Scientist: Let's go through this nanobody design against a bacterial DUF2188 domain-containing protein, one swap at a time. I'll number residues sequentially along each chain. First the target.
Target sequence: MPWNKNDYPDAMKNLNKEVKEKAIEIANSLVEDGYEEGRAIPIAIDEAEKIGNTKNDEIYQLINQNDQWAIKKEGAERASKTFETKEEALKYGDELLAKKQIQLKVYKKDGALERTKKYSEK
Starting nanobody sequence: EVQLVESGGGLVQAGGFLRLSCELRGSTFDDDAMAWFRQAPGKEREFVAGMRLRPHYGEFVKGRFTISRDNAKSTVYLQMSSLKPEDTAIYFCARSVHYLDIRVEENYDYWGRGTQVTVSS

Modelled complex:
């Protein structure tokens, strides 16, 4: 863990607090995965800024399948995770929204689209 | 659609060996994080092994498993040795297109159906 909120690369100094904290997390993870620091830092900044600027256009679906509620990325064959209740699925979906800044399409049990949730910066 | 297809599971005696394979179809395989997770009955799904550049292993692996990848074949492997009854589980292949922590289940966007591994005593 080479970096933290009190000791981070100079290239991150002008990032806002939320983006900077995410960039630090990503950079540390990449170094642990074997990336050299000079490669890890730019990748981490770019990824954190994409998330922070809500430019992530990935769509996840919250759907009912076989009397279970599933969270599934659009374009994937299989659900990432299934839940017994919609409430549980929504909690997980809200965590994805906050962490990855994705879009979440919430469907009713009958398959009709109920709403689309997007991360709101405030 | 992006698809992950696991194979190589089965029944094996304790101390035995298995090689799991997972092929990515419908997308490119460049720098994606690929991982194996497992789920025993009644338990949470847990990280087994993953890699982008360097392999990472769950603590319970203790040198018994080796993850590798063949980008030309869009395939990731899990070589399992010294298998124990405690290793009995469904083993899932997972893929992430993000540069996030490789050990965290929520960071994986694509999942396979799983392949059963059963280790008899």
């Amino acid at each position: 863990m080479p970096w933290n909120k009190n000791d981070y690369p100079d290239a991150m100094k002008n990032l806002n607090k939320e983006v900077k904290e995410k960039a630090i997390e990503i950079a540390n993870s990449l170094v642990e995965d074997g990336y050299e620091e000079g490669r890890a830092i730019p990748i981490a900044i770019d990824e954190a800024e994409k998330i922070g600027n809500t430019k992530n256009d990935e769509i996840y679906q919250l759907i009912n399948q076989n009397d279970q509620w599933a969270i599934k990325k659009e374009g994937a064959e299989r659900a990432s995770k299934t839940f017994e209740t919609k409430e549980e699925a929504l909690k997980y979906g809200d965590e994805l929204l906050a962490k990855k800044q994705i879009q979440l399409k919430v469907y009713k049990k009958d398959g009709a689209l109920e709403r689309t949730k997007k991360y709101s910066e405030k | 659609e992006v698809q992950l297809v696991e194979s190589g599971g089965g029944l094996v005696q304790a101390g035995g060996f298995l090689r799991l394979s997972c092929e990515l179809r419908g997308s490119t395989f460049d720098d994606d994080a690929m991982a194996w997770f497992r789920q025993a009955p009644g338990k949470e799904r847990e990280f087994v092994a993953g890699m982008r550049l360097r392999p990472h292993y769950g603590e319970f692996v203790k040198g018994r498993f080796t993850i590798s990848r063949d980008n030309a074949k869009s395939t990731v492997y899990l070589q399992m040795s010294s298998l124990k009854p405690e290793d009995t589980a469904i083993y899932f292949c997972a893929r992430s297109v993000h540069y996030l922590d490789i050990r965290v289940e929520e960071n994986y966007d694509y999942w396979g159906r799983g392949t059963q591994v059963t280790v008899s005593s």
What does the site look like?

Colleague: It is a strongly charged surface built mostly from helices. Target Glu25, Glu32 and Asp33 make one acidic stretch, with Glu47 and Glu58 elsewhere in the site. Lys73, Lys81, Lys99 and Lys100 supply positive charge, and Ile26, Leu30, Ile43, Tyr92 and Leu96 offer greasier spots. The nanobody meets it mainly through CDR2 and CDR3, with some framework help. Every structure and every binding effect we discuss is computed; none is measured.

Scientist: Start with E106L, in CDR3. What is the binding consequence?

Colleague: Enhanced binding, by prediction, so E106L enters the working design. The old Glu106 rests only on target Tyr92. Leu106 reaches Tyr92, Glu95, Leu96 and Lys99, and its backbone hydrogen-bonds to Lys100. A greasy side chain probably suits Tyr92 and Leu96 better than a charged one. The gain outweighs a lost salt bridge between binder Asp31 and target Arg39.

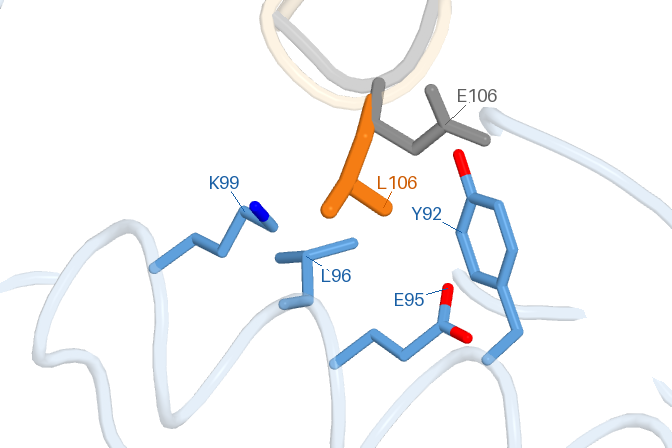
Close-up of E106L with target Tyr92, Glu95, Leu96 and Lys99 in blue, the old side chain in gray and the new one in orange. Here and below, any dashes link polar atoms that lie close in one sampled model; the discussion ignores those that don't recur across predictions.

Scientist: Next is R103I, also in CDR3. Stronger binder, weaker binder, or no change?

Colleague: No change is predicted, and the working design stays as it is. Arg103 forms a salt bridge with target Glu32, while Ile103 finds no lasting partner. The contacts alone don't explain why losing that charge pair costs so little here.

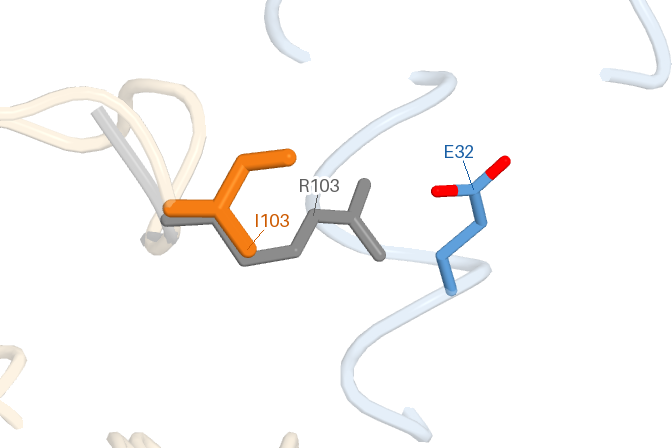
Close-up of R103I with target Glu32.

Scientist: Does E105I, two residues further along CDR3, represent an improvement?

Colleague: No, a large regression is predicted, and the swap is dropped. Glu105 holds a salt bridge with target Lys81. With Ile105 the model no longer settles on a clear binding arrangement, so new contacts can't be read. The likely reason is that a neutral side chain cannot pair with the lysine's charge.

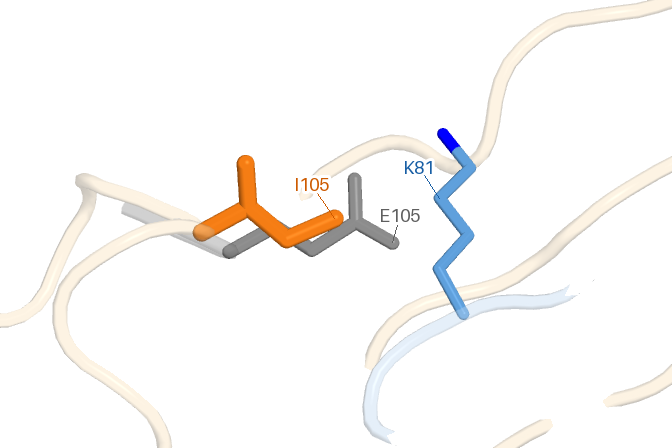
Close-up of E105I with target Lys81.

Scientist: And D109K, near the end of CDR3: what does it do to binding?

Colleague: Sharply reduced binding is expected, and Asp109 stays. That residue pairs with target Lys100 and hydrogen-bonds to Tyr60, despite sitting near the like-charged Glu58. Lys109 leaves no trustworthy placement. Its positive charge would probably repel Lys100 rather than pair with it.

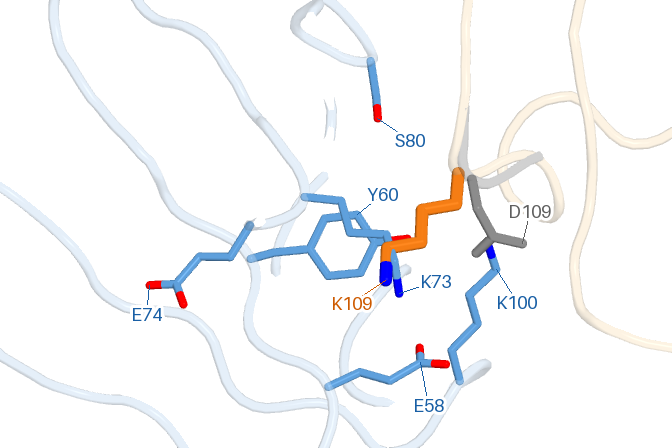
Close-up of D109K, laid onto the earlier design's pose, with target Glu58, Tyr60, Lys73, Glu74, Ser80 and Lys100.

Scientist: Now two swaps together: R52D in CDR2 and Y99F in CDR3. Which bin?

Colleague: Weaker binder, by prediction, so neither is kept. Arg52 has a salt bridge with target Asp33; Asp52 instead touches and hydrogen-bonds to Tyr35. Phe99 still lies against Leu30, Ile43 and Glu47, gaining Tyr35 but losing Ile26. Binder Arg103 also loses its salt bridge with Glu32. An acid at 52 probably sits poorly near Asp33, though the pair can't be separated.

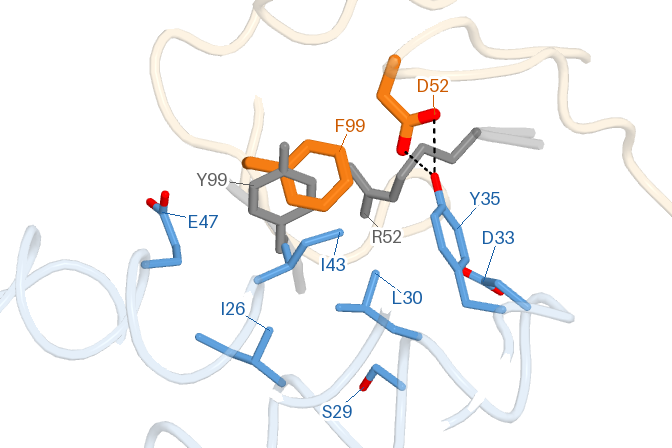
Close-up of R52D and Y99F with target Ile26, Ser29, Leu30, Asp33, Tyr35, Ile43 and Glu47.

Scientist: The next design pairs L53R in CDR2 with Y99K in CDR3. Is it an improvement?

Colleague: Yes, a large one in the predictions, and both swaps join the working design. Leu53 touches only target Tyr35; Arg53 covers Asp33 as well, though it comes near the like-charged Arg39. Tyr99 lies against Ile26, Leu30, Ile43 and Glu47. Lys99 keeps Leu30 and Glu47 and adds a salt bridge with Glu47. Placing positive charge beside target acids plausibly helps, but nothing here shows which swap matters more.

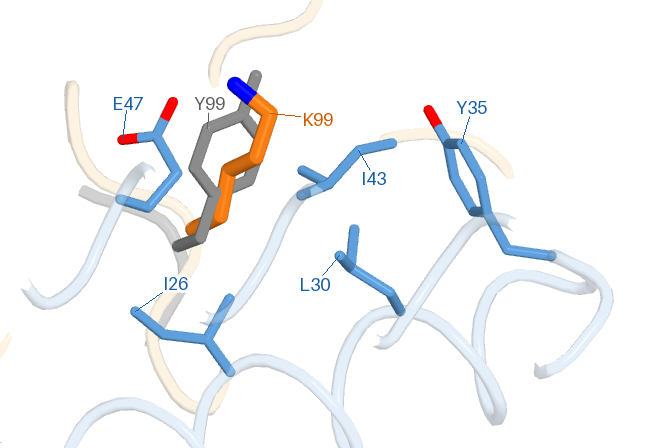
Close-up of Y99K with target Ile26, Leu30, Tyr35, Ile43 and Glu47.

Scientist: Then F29L in CDR1 with H56L in CDR2. What is the consequence?

Colleague: Unaltered binding, as modelled, so the working design stands. Residue 29 has no lasting target contact before or after. His56 touches target Glu32 and hydrogen-bonds to Asp33; Leu56 keeps only the Glu32 contact. That hydrogen bond may contribute little, though F29L could be masking an effect.

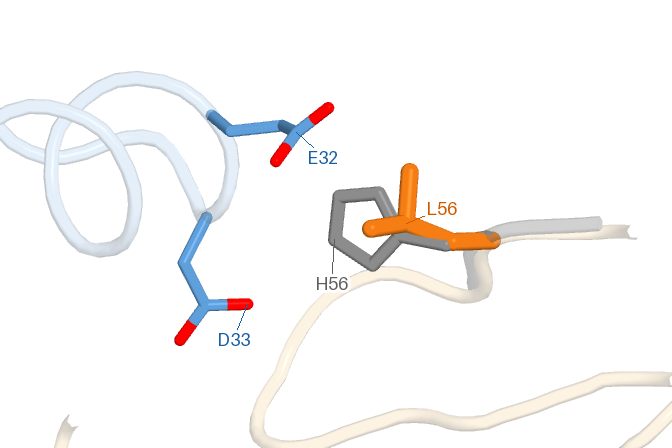
Close-up of H56L with target Glu32 and Asp33.

Scientist: H56L again, this time with V104T in CDR3. Stronger, weaker, or no change?

Colleague: Stronger binder, by prediction, and both swaps are carried forward. Leu56 again keeps Glu32 and gives up the hydrogen bond to Asp33. Thr104 grazes target Lys99 just as Val104 does. Elsewhere, binder Arg45 no longer crowds the like-charged Lys81, which may ease some repulsion. The contacts don't settle where the gain comes from, so neither swap earns the credit alone.

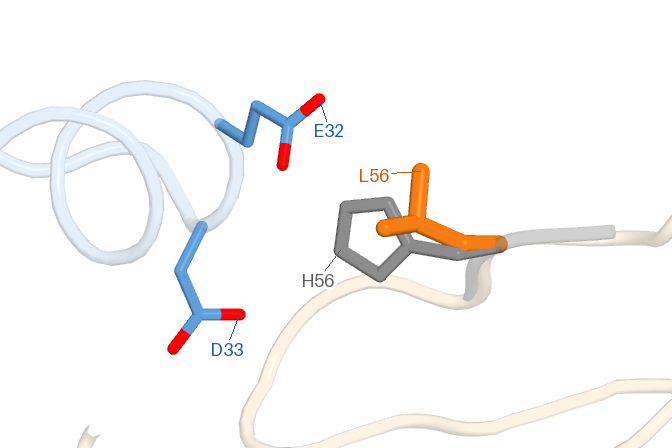
Close-up of H56L with target Glu32 and Asp33.

Scientist: R53Y and R54K change neighbours in CDR2. Does that design improve binding?

Colleague: No, the predicted regression is large, and both arginines remain. Arg53 touches target Asp33 and Tyr35 and hydrogen-bonds to each; Tyr53 touches only Gly34. Lys54 largely preserves what Arg54 does, a backbone hydrogen bond to Asp33 and contact with Asp33 and Gly34. The loss of positive charge at 53 is a plausible cause, but the swaps come together.

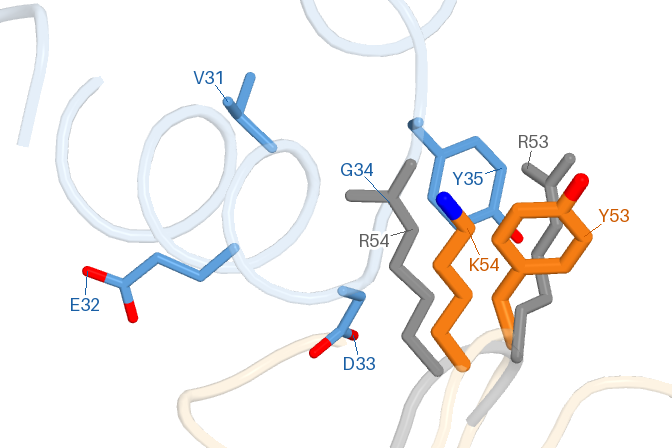
Close-up of R53Y and R54K with target Val31, Glu32, Asp33, Gly34 and Tyr35.

Scientist: Two CDR3 swaps next, D101L and E105R. What happens to binding?

Colleague: Greatly reduced binding is predicted, so neither is adopted. Asp101 touches target Glu25 and hydrogen-bonds to it through its backbone, while Glu105 pairs with Lys81 and hydrogen-bonds to Tyr92. The variant gives no dependable pose. Arg105 would probably repel Lys81; what D101L adds is unclear.

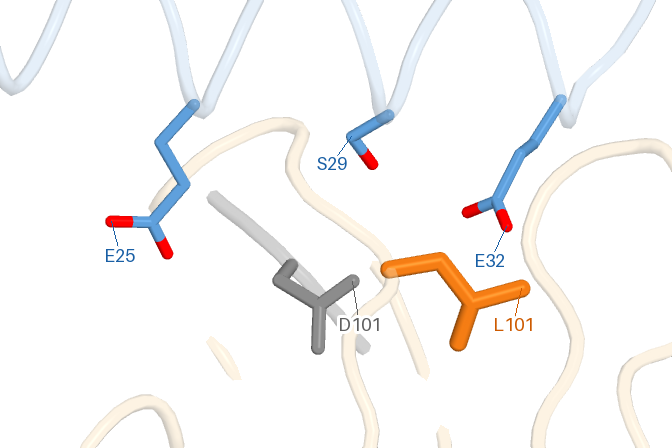
Close-up of D101L, laid onto the earlier design's pose, with target Glu25, Ser29 and Glu32.

Scientist: How would you sort R54L in CDR2 together with Y110R in CDR3?

Colleague: Much weaker binder, according to the predictions, and the working design is unchanged. Arg54 lies on target Asp33 and Gly34, and Tyr110 covers Lys73 and Ala76. Neither replacement can be placed with confidence. Arg110 may well repel Lys73, but the two effects are not separated.

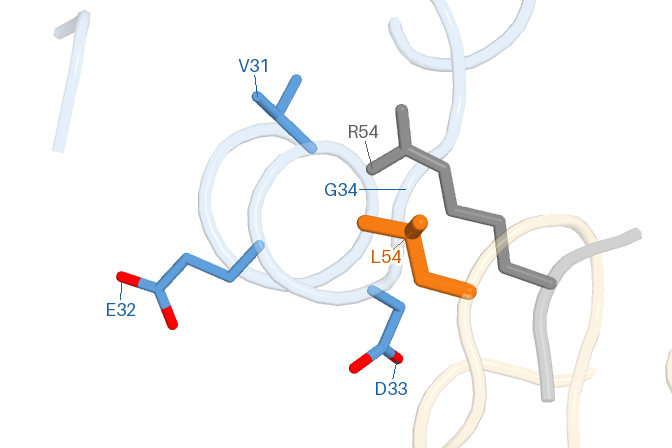
Close-up of R54L with target Val31, Glu32, Asp33 and Gly34.

Scientist: Is I102A with R103T, side by side in CDR3, an improvement?

Colleague: No, a large regression is predicted, and both are left out. Ala102 merely grazes target Ser29, as Ile102 does. Thr103 has no lasting partner where Arg103 pairs with Glu32. Binder Arg52 also loses its hydrogen bond to Ser29. The missing charge pair is the likelier cause, yet R103I loses the same pair at little predicted cost in an earlier working design.

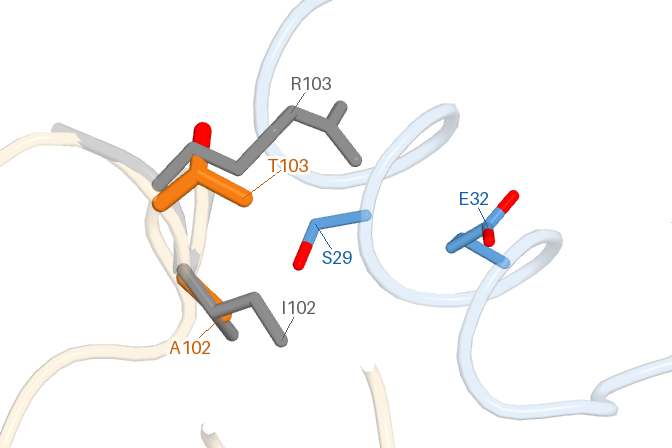
Close-up of I102A and R103T with target Ser29 and Glu32.

Scientist: What about R53K in CDR2 plus D109G in CDR3?

Colleague: Binding is predicted to fall steeply, so Arg53 and Asp109 stay. Arg53 contacts target Asp33 and Tyr35; Asp109 pairs with Lys100 and touches Lys73. No clear arrangement emerges for the variant. Gly109 has no side chain to pair with Lys100, a likely part of the problem. Whether Lys53 also hurts can't be told.

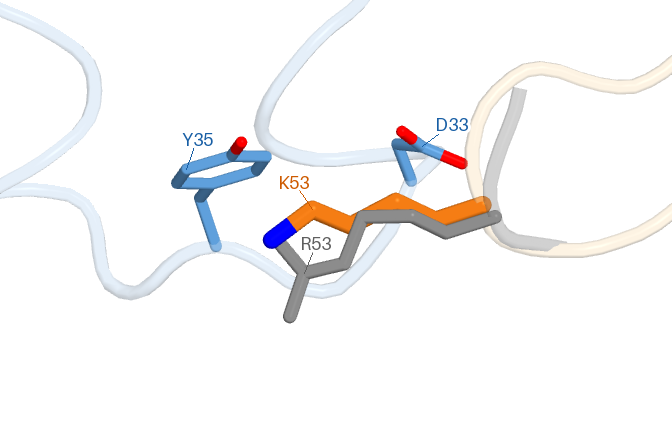
Close-up of R53K, laid onto the earlier design's pose, with target Asp33 and Tyr35.

Scientist: R52L in CDR2 and R103S in CDR3: stronger, weaker, or no change?

Colleague: Weaker binder, by a wide predicted margin, and neither is kept. Arg52 has a salt bridge with target Asp33 and a hydrogen bond to Ser29; Leu52 only skims Leu30, Asp33 and Tyr35. Ser103 loses the pairing with Glu32. Two charge pairs vanish together, which probably explains much of the drop without dividing the blame.

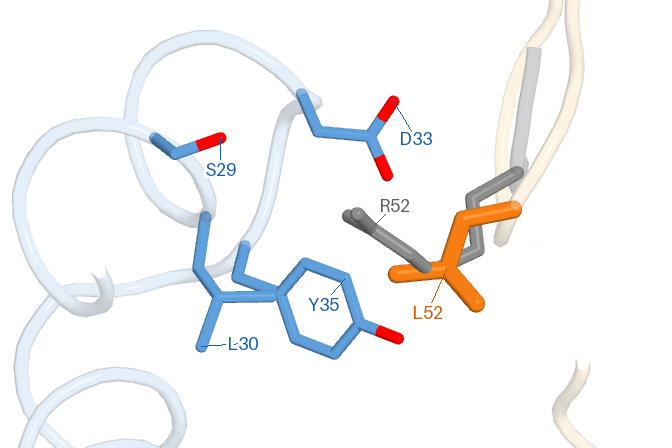
Close-up of R52L with target Ser29, Leu30, Asp33 and Tyr35.

Scientist: R103A stands alone. Does it represent an improvement?

Colleague: No, it is a large regression in the predictions, and Arg103 stays. Ala103 loses the salt bridge with target Glu32 and gains nothing lasting. New hydrogen bonds from binder Arg54, His98 and Asp109 evidently don't compensate in the model. The charge pair now seems to matter, unlike with R103I; the different background or side chain may be why.

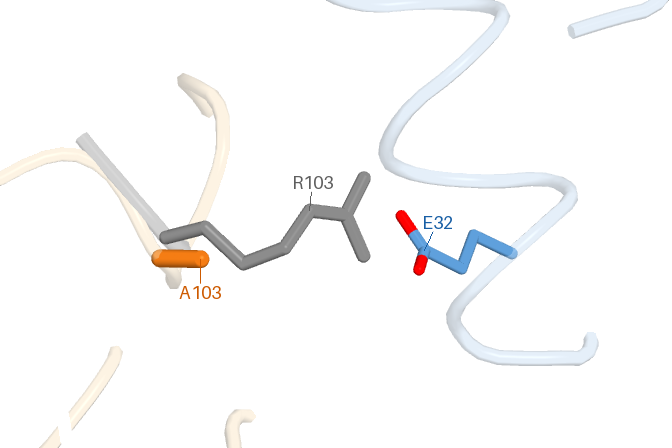
Close-up of R103A with target Glu32.

Scientist: And R53L with L56K, both in CDR2?

Colleague: Strongly reduced binding is predicted, and the working design holds. Leu53 touches target Gly34 and Tyr35 but loses Arg53's hydrogen bonds to Asp33 and Tyr35. Lys56 gains salt bridges with Glu32 and Asp33, yet the design still falls. Those new pairs probably can't replace what Arg53 provides, though the swaps aren't tested apart.

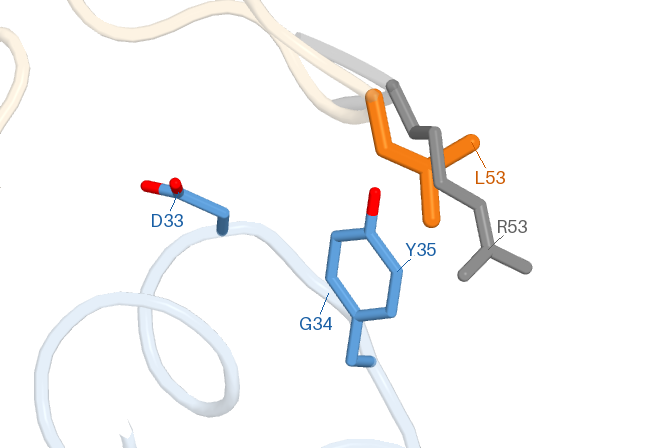
Close-up of R53L with target Asp33, Gly34 and Tyr35.

Scientist: So which design is best overall?

Colleague: The one carrying E106L, L53R, Y99K, H56L and V104T, predicted to bind far better than the start. Whether it really binds is unknown.
Final nanobody sequence: EVQLVESGGGLVQAGGFLRLSCELRGSTFDDDAMAWFRQAPGKEREFVAGMRRRPLYGEFVKGRFTISRDNAKSTVYLQMSSLKPEDTAIYFCARSVHKLDIRTELNYDYWGRGTQVTVSS

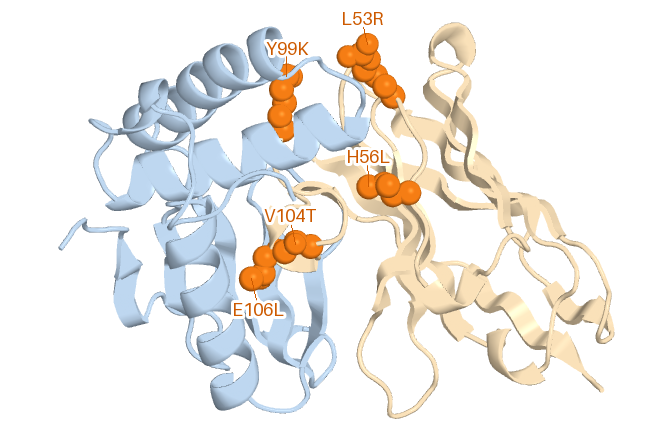
The whole final complex, with the target in pale blue, the binder in pale orange and the side chains that differ from the start as orange spheres.

Scientist: What does this target want from a binder, then?

Colleague: The predictions favor matching its charges. In CDR2, they favor arginine at 52 and 53, facing target Asp33 and Tyr35. Every replacement of those arginines does worse, but always alongside another swap. Arg54 looks worth keeping on similarly shared evidence. Leucine at 56 is acceptable, and adding a lysine there doesn't rescue the loss of Arg53.

In CDR3, keep an acid at 105 for Lys81 and at 109 for Lys100; E105I and D109K each fail alone. Leucine at 106 suits the Tyr92 and Leu96 patch, the clearest single gain. Lysine at 99 can pair with Glu47, though its benefit arrives together with L53R. Keep Arg103 for Glu32 in the final design, remembering that isoleucine is tolerated earlier. Tyr110, over Lys73, is best left alone, on less certain evidence.

Above all, avoid positive side chains facing Lys81 or Lys100, acids facing Asp33, and trading a charge pair for a neutral side chain without testing it in the current background.